# Antibody mutations against a dihydrodipicolinate synthase family protein

The target is a dihydrodipicolinate synthase family protein, or possibly one domain of it. Its site combines helices, strands and loops, with aromatic side chains flanked by charged ones. The binder is an antibody Fv.

Target sequence: MSAVRAGISGIMLPTVFPSLDHALPVLWDHVRRRPVRAAHRDFIRLCIGPGGGDGVAECLSRGGRWSVTLYIGDMTDWTAHPITITTRHAP

Starting design: VH: QVQLQQSGPRLVRPSQTLSLTCAISGDSISSDQILWSWIRQSPSRGLEWLGRTQYRSVWLNDYAVSVKSRITVNPDTSRNQFTLQLNSVTPEDTALYYCARLPPPLLFGEKDYWGQGTLVTVSS VL: QSALTQPASVSGSPGQSITISCTGTSSDFENLALVSWYQQHPDKAPKVLLYDNSERASGVSSRFSGSKSGNTASLTISGLQAEDQADYHCSSLASPFRYVFGGGTKLTVL

Computed backbone of the complex, before any changes:
């Protein structure tokens, strides 16, 4: 299991974690209560929330990087916050 | 107005490579986070997403598990187009092939755009 | 076989409401995410009607509505009209951003 670097632009500074399993709960805690559409929260929960992470692990094993952008706000006024996870040794 | 124009052969023999091109007008292939995708449709399997290319600081590709050993999707920034290559085709690959401009997930105001479709027959 | 199950066909009379279901077929789809619905008339490309489970695409009539609970999503068409006769497809977007589609539903307007 490899160390990962994870962050959320404008919300959580990039941080190195011993493994993906250590990073996911921290990332989820930063996102779970943000004012986003319920459908978007559910999608992110499936990716990085409790019981998630398999899809992220697959992406990391293939290219050393996983990212999804969180959009907070509404159609006329929103901010973009990329959630990014990388391995220390990208393939 | 965004438009996708497809081109490529309509008949391909088994074991050969199927190659299709999708030309983009009204947008740039390098538009951030857009999912430039290939989808096919057959009577037996319905719609089937094959894969995509996406620009997010670098080009990122992803493919359906069923075809990932045989497929490549490539952007061509100089011609503002993207291509599908599907290797080692069999008659099971006979389908109506679409290219599509799909918005990134979680972005507001979702619109998709589809090419006109190309019916590709794989037979000897 | 499709990862998402739809009925092969449904029918209704003008003015009625009909509902088309879309259900995940395995443990990998315990919860559908970011469900979209597409309308496809003969010899035409699919056109998105709904995205994000229940959001209508621009220009889509409020007669079309969607919902999702767990591994099942539904498209409801109220006030059925002759031009609604088409094929309808559902999709779900799973991590890592791979699309899966249902097998499609042929709607006949009687």
């Amino acid at each position: 299991m490899s160390a990962v670097r994870a962050g959320i632009s404008g919300i959580m500074l990039p941080t190195v974690f011993p493994s993906l399993d250590h990073a996911l709960p921290v990332l989820w805690d930063h996102v779970r209560r943000r004012p986003v559409r319920a459908a978007h929260r559910d999608f992110i929960r499936l990716c990085i929330g409790p019981g998630g992470g398999d899809g992220v692990a697959e992406c990391l094993s293939r290219g050393g990087r996983w990212s999804v952008t969180l959009y907070i706000g509404d159609m006329t006024d929103w901010t973009a916050h990329p959630i990014t996870i990388t391995t220390r040794h990208a393939p | 107005q965004v438009q996708l124009q497809q081109s490529g052969p309509r008949l391909v023999r088994p074991s050969q490579t199927l190659s299709l091109t999708c030309a983009i007008s009204g947008d740039s292939i390098s538009s951030d986070q857009i999912l430039w995708s290939w989808i096919r449709q057959s009577p037996s399997r319905g719609l089937e997403w094959l894969g995509r290319t996406q620009y997010r600081s670098v080009w990122l590709n992803d493919y359906a598990v069923s075809v990932k050993s045989r497929i490549t999707v490539n952007p061509d920034t100089s011609r503002n187009q993207f291509t599908l290559q599907l290797n080692s085709v069999t008659p099971e690959d006979t389908a109506l092939y679409y290219c599509a401009r799909l918005p990134p997930p979680l972005l507001f105001g979702e619109k998709d755009y589809w090419g006109q479709g190309t019916l590709v027959t794989v037979s000897s | 076989q499709s990862a998402l199950t739809q009925p092969a066909s449904v029918s209704g009379s003008p003015g009625q409401s009909i509902t088309i279901s879309c259900t995940g077929t395995s443990s990998d789809f315990e919860n559908l995410a970011l469900v979209s619905w597409y309308q496809q008339h003969p010899d035409k490309a699919p056109k998105v009607l709904l995205y994000d489970n229940s959001e209508r695409a621009s220009g889509v009539s409020s007669r079309f509505s969607g919902s999702k609970s767990g591994n099942t999503a539904s498209l409801t068409i109220s006030g059925l009209q002759a031009e609604d006769q088409a094929d309808y497809h559902c999709s779900s977007l799973a991590s890592p951003f791979r699309y899966v589609f249902g097998g499609g539903t042929k709607l006949t307007v009687l």

All structures here are predicted, and every binding outcome is computed from them rather than measured. H: and L: mark the antibody's heavy and light chains, and target residues have no prefix. Numbering is sequential along each chain.

The starting design is the first running best. Its CDR-H3 loop sets H:Leu106, H:Leu107 and H:Phe108 against Tyr71, while the light chain surrounds Phe43 and forms salt bridges with Arg37 and Glu58.

## H:leucine 106 to isoleucine and H:phenylalanine 108 to tyrosine

Problem: How would these two mutations change the interaction with the target?

Solution: They are predicted to weaken it greatly. H:Leu106 originally lies against His40, Phe43, Ile44 and Tyr71, and H:Phe108 against a patch including Tyr71, Met75 and Trp78. The variant cannot be placed reliably. Altered branching or the added hydroxyl could spoil the fit, but their effects cannot be separated.

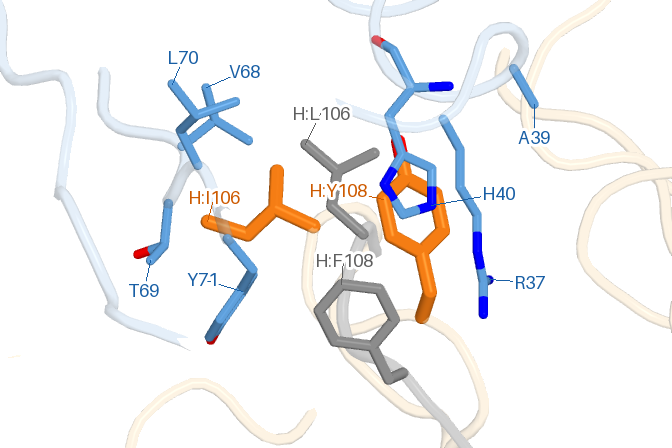
Overlay of H:leucine 106 to isoleucine and H:phenylalanine 108 to tyrosine near His40 and Tyr71, with old side chains gray, new ones orange and target residues blue. Throughout, dashed lines are the polar contacts of just the one model drawn; the text counts only contacts that most of the models share.

## L:alanine 33 to isoleucine and L:arginine 98 to tyrosine

Problem: Does this double variant bind the target less well than the running best?

Solution: Yes, it is predicted to bind less well. L:Ala33 touches Phe43, and L:Arg98 pairs with Glu58 while lying near the like-charged Arg62. Tyrosine cannot keep that salt bridge, but the new binding geometry is uncertain and neither mutation can be blamed alone.

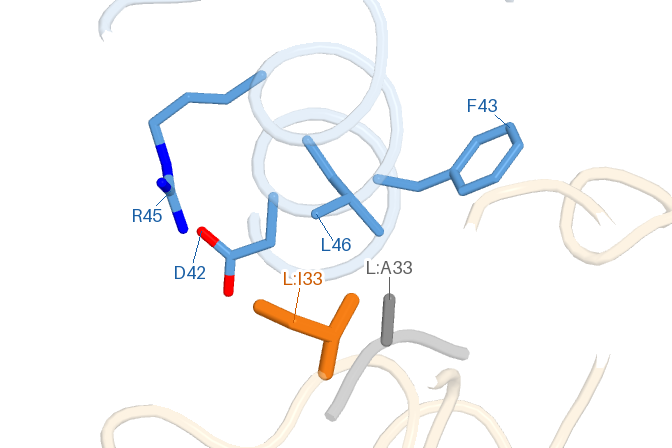
L:alanine 33 to isoleucine near Asp42, Phe43 and Leu46.

## L:asparagine 53 to aspartate

Problem: Briefly, what does L:asparagine 53 to aspartate do to binding?

Solution: It has essentially no predicted effect. This CDR-L2 position goes from grazing Ala39 to resting on it, with its new negative charge near Asp42. L:Lys68 gains a salt bridge to Asp42, while H:Leu107 loses Trp78. Gains and costs may cancel, and asparagine stays.

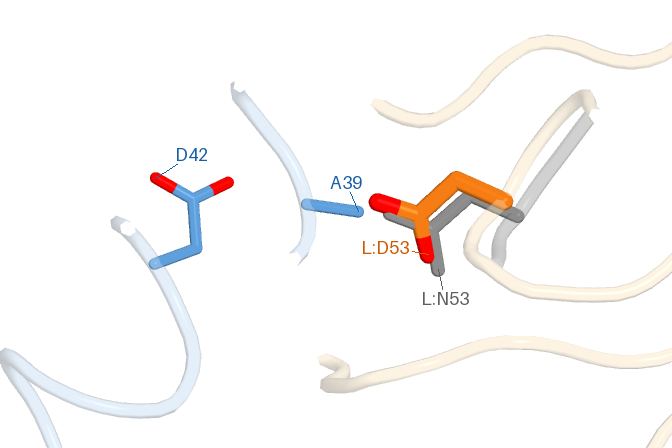
L:asparagine 53 to aspartate beside Ala39 and Asp42.

## L:asparagine 53 to phenylalanine

Problem: Would the L:Phe53 variant bind the target less well than the running best?

Solution: Yes, far less well, according to the prediction. Asparagine only brushes Ala39, and phenylalanine leaves no dependable placement. Since the similarly sized aspartate is tolerated, the ring is probably too bulky.

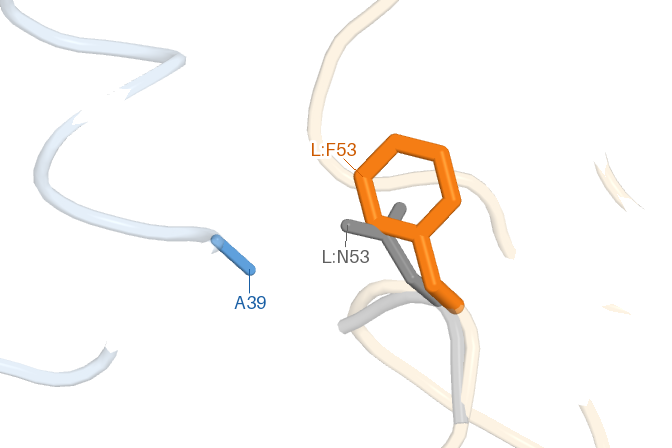
Overlay of L:asparagine 53 to phenylalanine beside Ala39.

## L:alanine 33 to glycine

Problem: Is binding to the target worse or better with L:alanine 33 to glycine?

Solution: Neither; predicted binding is about unchanged. The CDR-L1 alanine rests on Phe43, whereas glycine only skims Phe43 and Leu46. The methyl group seems to contribute little, and the mutation is not kept.

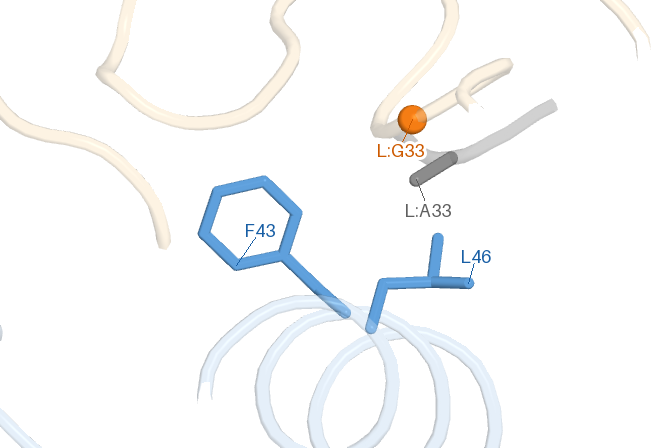
L:alanine 33 to glycine near Phe43 and Leu46.

## L:alanine 33 to phenylalanine

Problem: How would L:alanine 33 to phenylalanine change the interaction?

Solution: It would sharply weaken the modelled interaction. Alanine fits beside Phe43, but the new design has no trustworthy bound arrangement. A large, rigid ring may crowd the target's helix.

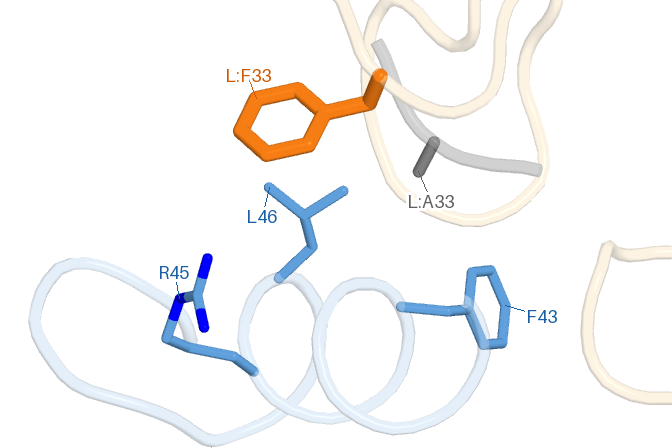
L:alanine 33 to phenylalanine near Phe43, Arg45 and Leu46.

## H:phenylalanine 108 to histidine

Problem: Does the H:His108 variant bind less well than the running best?

Solution: No, it is predicted to bind better, and becomes the running best. Histidine keeps Tyr71, Met75 and Trp78, gives up packing with Arg37, Gly73 and Asp74, and hydrogen-bonds to Tyr71 through its backbone. The antibody shifts: H:Asp32 pairs with Arg65 and H:Arg56 bonds to it backbone to backbone, while L:Arg98 loses Glu58. The benefit may lie in this rearrangement more than in the smaller, polar ring itself.

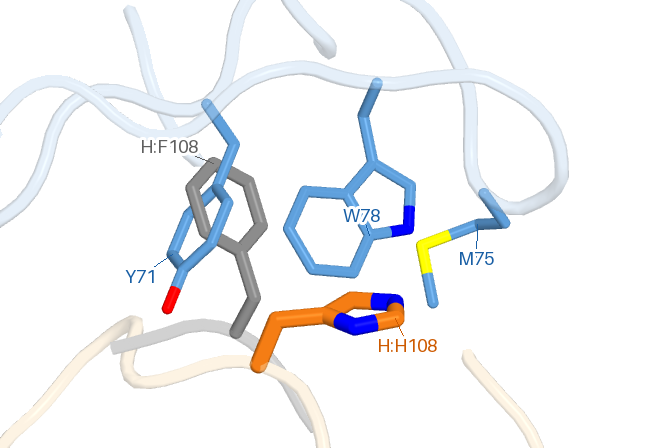
Overlay of H:phenylalanine 108 to histidine near Tyr71, Met75 and Trp78.

## L:aspartate 52 to glycine

Problem: Briefly, what does L:aspartate 52 to glycine do to binding?

Solution: It severely impairs predicted binding. Glycine removes the CDR-L2 salt bridge to Arg37, and the antibody finds no well-defined position. That charge pair is probably an anchor, though added loop flexibility could also matter.

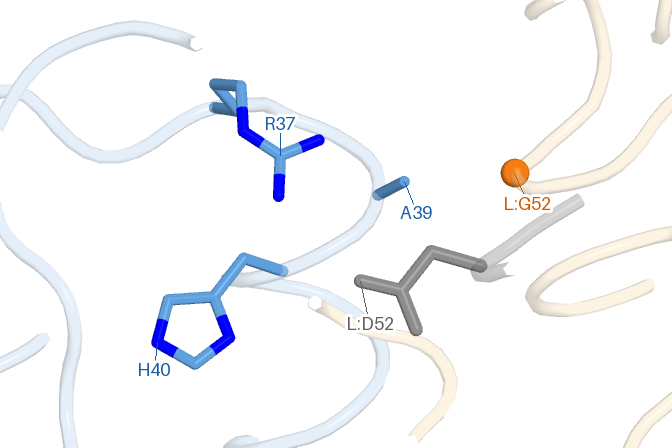
L:aspartate 52 to glycine near Arg37, Ala39 and His40.

## L:alanine 33 to isoleucine

Problem: Would the L:Ile33 variant bind less well than the running best?

Solution: No, it is expected to bind about as well. Isoleucine trades Phe43 for Asp42 and Leu46, and a shift brings L:Leu93 and L:Pro96 onto Leu46. Lost heavy-chain contacts with Arg65 and Ser67 may offset this packing. The running best keeps alanine.

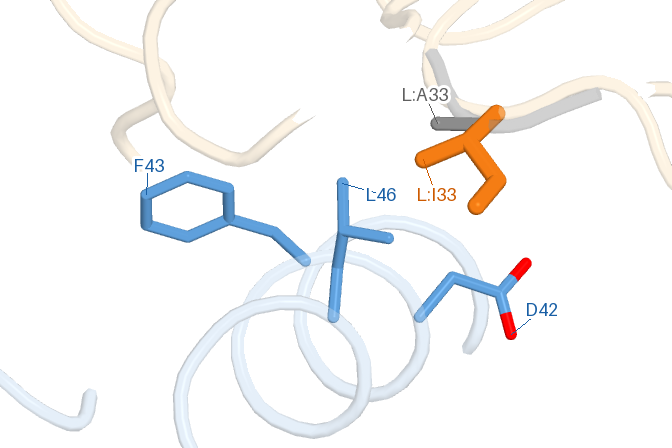
Overlay of L:alanine 33 to isoleucine near Asp42, Phe43 and Leu46.

## L:leucine 93 to valine

Problem: Is binding worse or better with L:leucine 93 to valine?

Solution: Predicted binding is far worse. This CDR-L3 leucine presses against Phe43, whereas valine merely grazes Leu46 in a shifted complex that loses contacts with Arg65 and Ser67. Valine is hydrophobic too, but apparently too short to reach the ring.

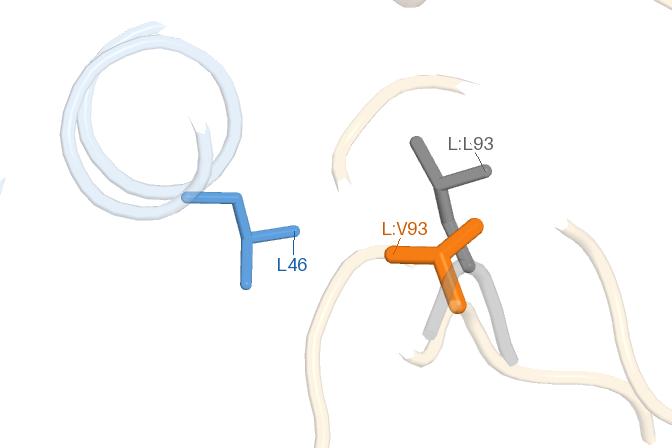
Overlay of L:leucine 93 to valine beside Leu46.

## H:serine 57 to glutamate

Problem: How would H:serine 57 to glutamate change the interaction?

Solution: It would weaken the predicted interaction. The CDR-H2 serine hardly reaches Arg65, while glutamate forms a salt bridge with it. However, the antibody moves and H:Asp32 loses its own bridge to that arginine. The new charge pair thus replaces an old one, and the contacts do not fully explain the decline.

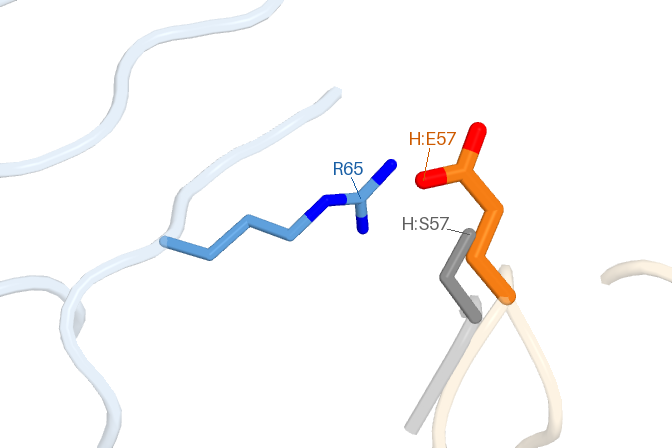
Overlay of H:serine 57 to glutamate beside Arg65.

## H:asparagine 61 to glutamine

Problem: Does the H:Gln61 variant bind less well than the running best?

Solution: Yes, its computed binding is weaker. The backbone of H:Asn61 in CDR-H2 hydrogen-bonds to Arg62, but glutamine makes no lasting contact and the antibody shifts. Because the lost bond comes from the backbone, the longer side chain may act by changing how the loop sits.

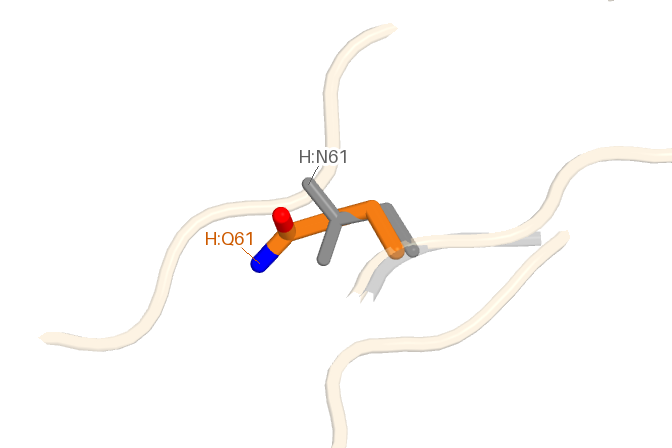
Overlay of H:asparagine 61 to glutamine, with no target residue close enough to draw.

## H:aspartate 32 to tyrosine

Problem: Briefly, what does H:aspartate 32 to tyrosine do to binding?

Solution: It greatly impairs modelled binding. A neutral ring replaces the CDR-H1 charge that pairs with Arg65, and no reliable complex emerges. The single L:Ile33 variant loses the same bridge without a net penalty, so tyrosine's bulk may be part of the problem.

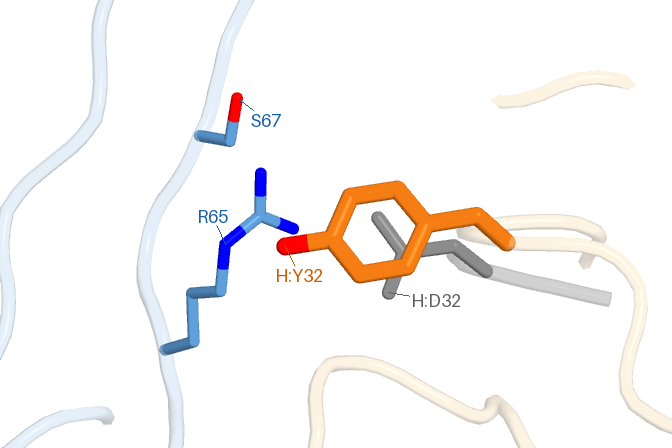
Overlay of H:aspartate 32 to tyrosine near Arg65 and Ser67.

## H:valine 58 to leucine and H:proline 105 to arginine

Problem: Would this double variant bind less well than the running best?

Solution: Yes, it is predicted to bind far less well. H:Val58 in CDR-H2 sits against Gly63 and H:Pro105 in CDR-H3 against Phe43; their replacements cannot be positioned with confidence. Leucine might crowd the target's loop, or arginine might bring charge onto a hydrophobic patch, but neither is tested alone.

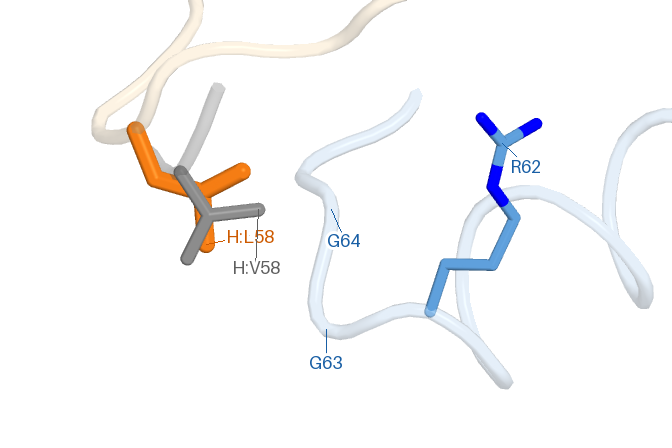
Overlay of H:valine 58 to leucine near Arg62, Gly63 and Gly64.

## H:arginine 56 to asparagine

Problem: Is binding worse or better with H:arginine 56 to asparagine?

Solution: Predicted binding is better, and this design becomes the running best. Arginine hydrogen-bonds to the backbone of Arg65, asparagine to that of Ser67. As the antibody resettles, H:Gln33 also bonds to the Ser67 backbone and H:Ser57 to that of Arg65, although H:Asp32 loses its salt bridge. A short, neutral amide plausibly lets CDR-H2 fit better along this strand.

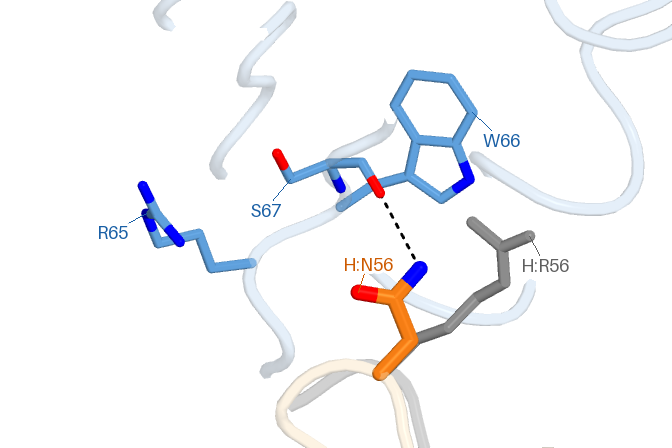
Overlay of H:arginine 56 to asparagine near Arg65, Trp66 and Ser67.

## L:alanine 33 to isoleucine and L:phenylalanine 97 to tyrosine

Problem: How would these two mutations change the interaction?

Solution: They are predicted to strengthen it, and both enter the running best. L:Ile33 rests on Leu46, which alanine only brushes in the preceding design, and L:Tyr97 in CDR-L3 keeps phenylalanine's contact with Phe43. Fuller hydrophobic packing may help, but isoleucine alone is neutral in an earlier background, so the credit belongs to the pair.

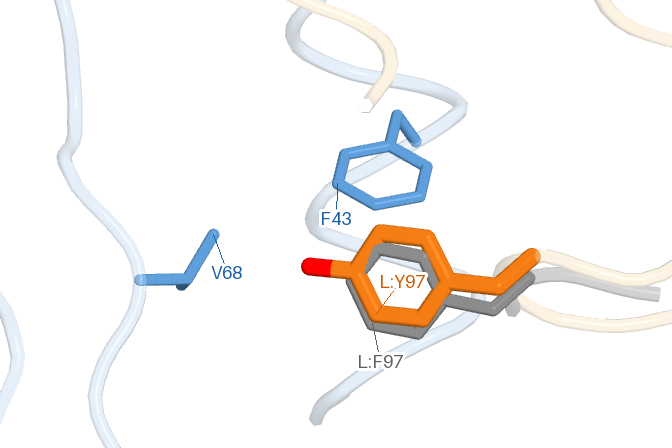
L:phenylalanine 97 to tyrosine near Phe43 and Val68.

## H:tryptophan 59 to methionine and H:histidine 108 to phenylalanine

Problem: Does this double variant bind less well than the running best?

Solution: No, it is predicted to bind about as well, and neither mutation is kept. H:Met59, like tryptophan, only skims Arg62. H:Phe108 adds Tyr71 and Met75 to histidine's contact with Trp78, and H:Asn56 gains Trp66. The extra packing brings no net gain; either ring may now serve, although methionine could mask a difference.

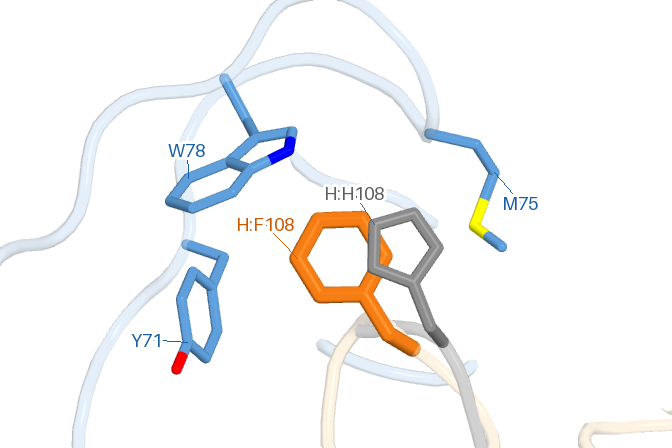
H:histidine 108 to phenylalanine near Tyr71, Met75 and Trp78.

## The final design and what the target wants

The best design overall carries H:Asn56, H:His108, L:Ile33 and L:Tyr97. It is predicted to bind far better than the start, with a confidently modelled interface.

Final design: VH: QVQLQQSGPRLVRPSQTLSLTCAISGDSISSDQILWSWIRQSPSRGLEWLGRTQYNSVWLNDYAVSVKSRITVNPDTSRNQFTLQLNSVTPEDTALYYCARLPPPLLHGEKDYWGQGTLVTVSS VL: QSALTQPASVSGSPGQSITISCTGTSSDFENLILVSWYQQHPDKAPKVLLYDNSERASGVSSRFSGSKSGNTASLTISGLQAEDQADYHCSSLASPYRYVFGGGTKLTVL

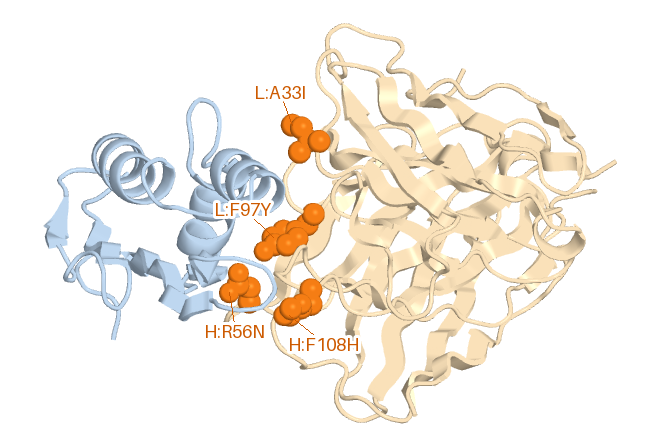
The final complex, with the target pale blue, the binder pale orange and side chains that differ from the start as orange spheres.

The predictions favor hydrophobic cover for Phe43 and Leu46 on the helix. L:Leu93 appears to need its full reach, and it is joined by L:Leu34, L:Pro96, H:Pro105 and the L:Ile33 and L:Tyr97 pair. Nearby, they favor the acidic L:Asp52 facing Arg37, supported by L:Glu55.

Along the backbone of Arg65 and Ser67, they favor neutral hydrogen-bonding side chains: H:Asn56, H:Ser57 and H:Gln33. H:Leu107 covers Tyr71, Met75 and Trp78, with H:His108, or perhaps phenylalanine in the final background, beside it.

The predictions argue against aromatic rings at L:33, L:53 and H:32, against shortening L:Leu93 or removing the L:Asp52 side chain, and against glutamate at H:57 or glutamine at H:61. They favor a new contact only when the rest of the interface still fits around it.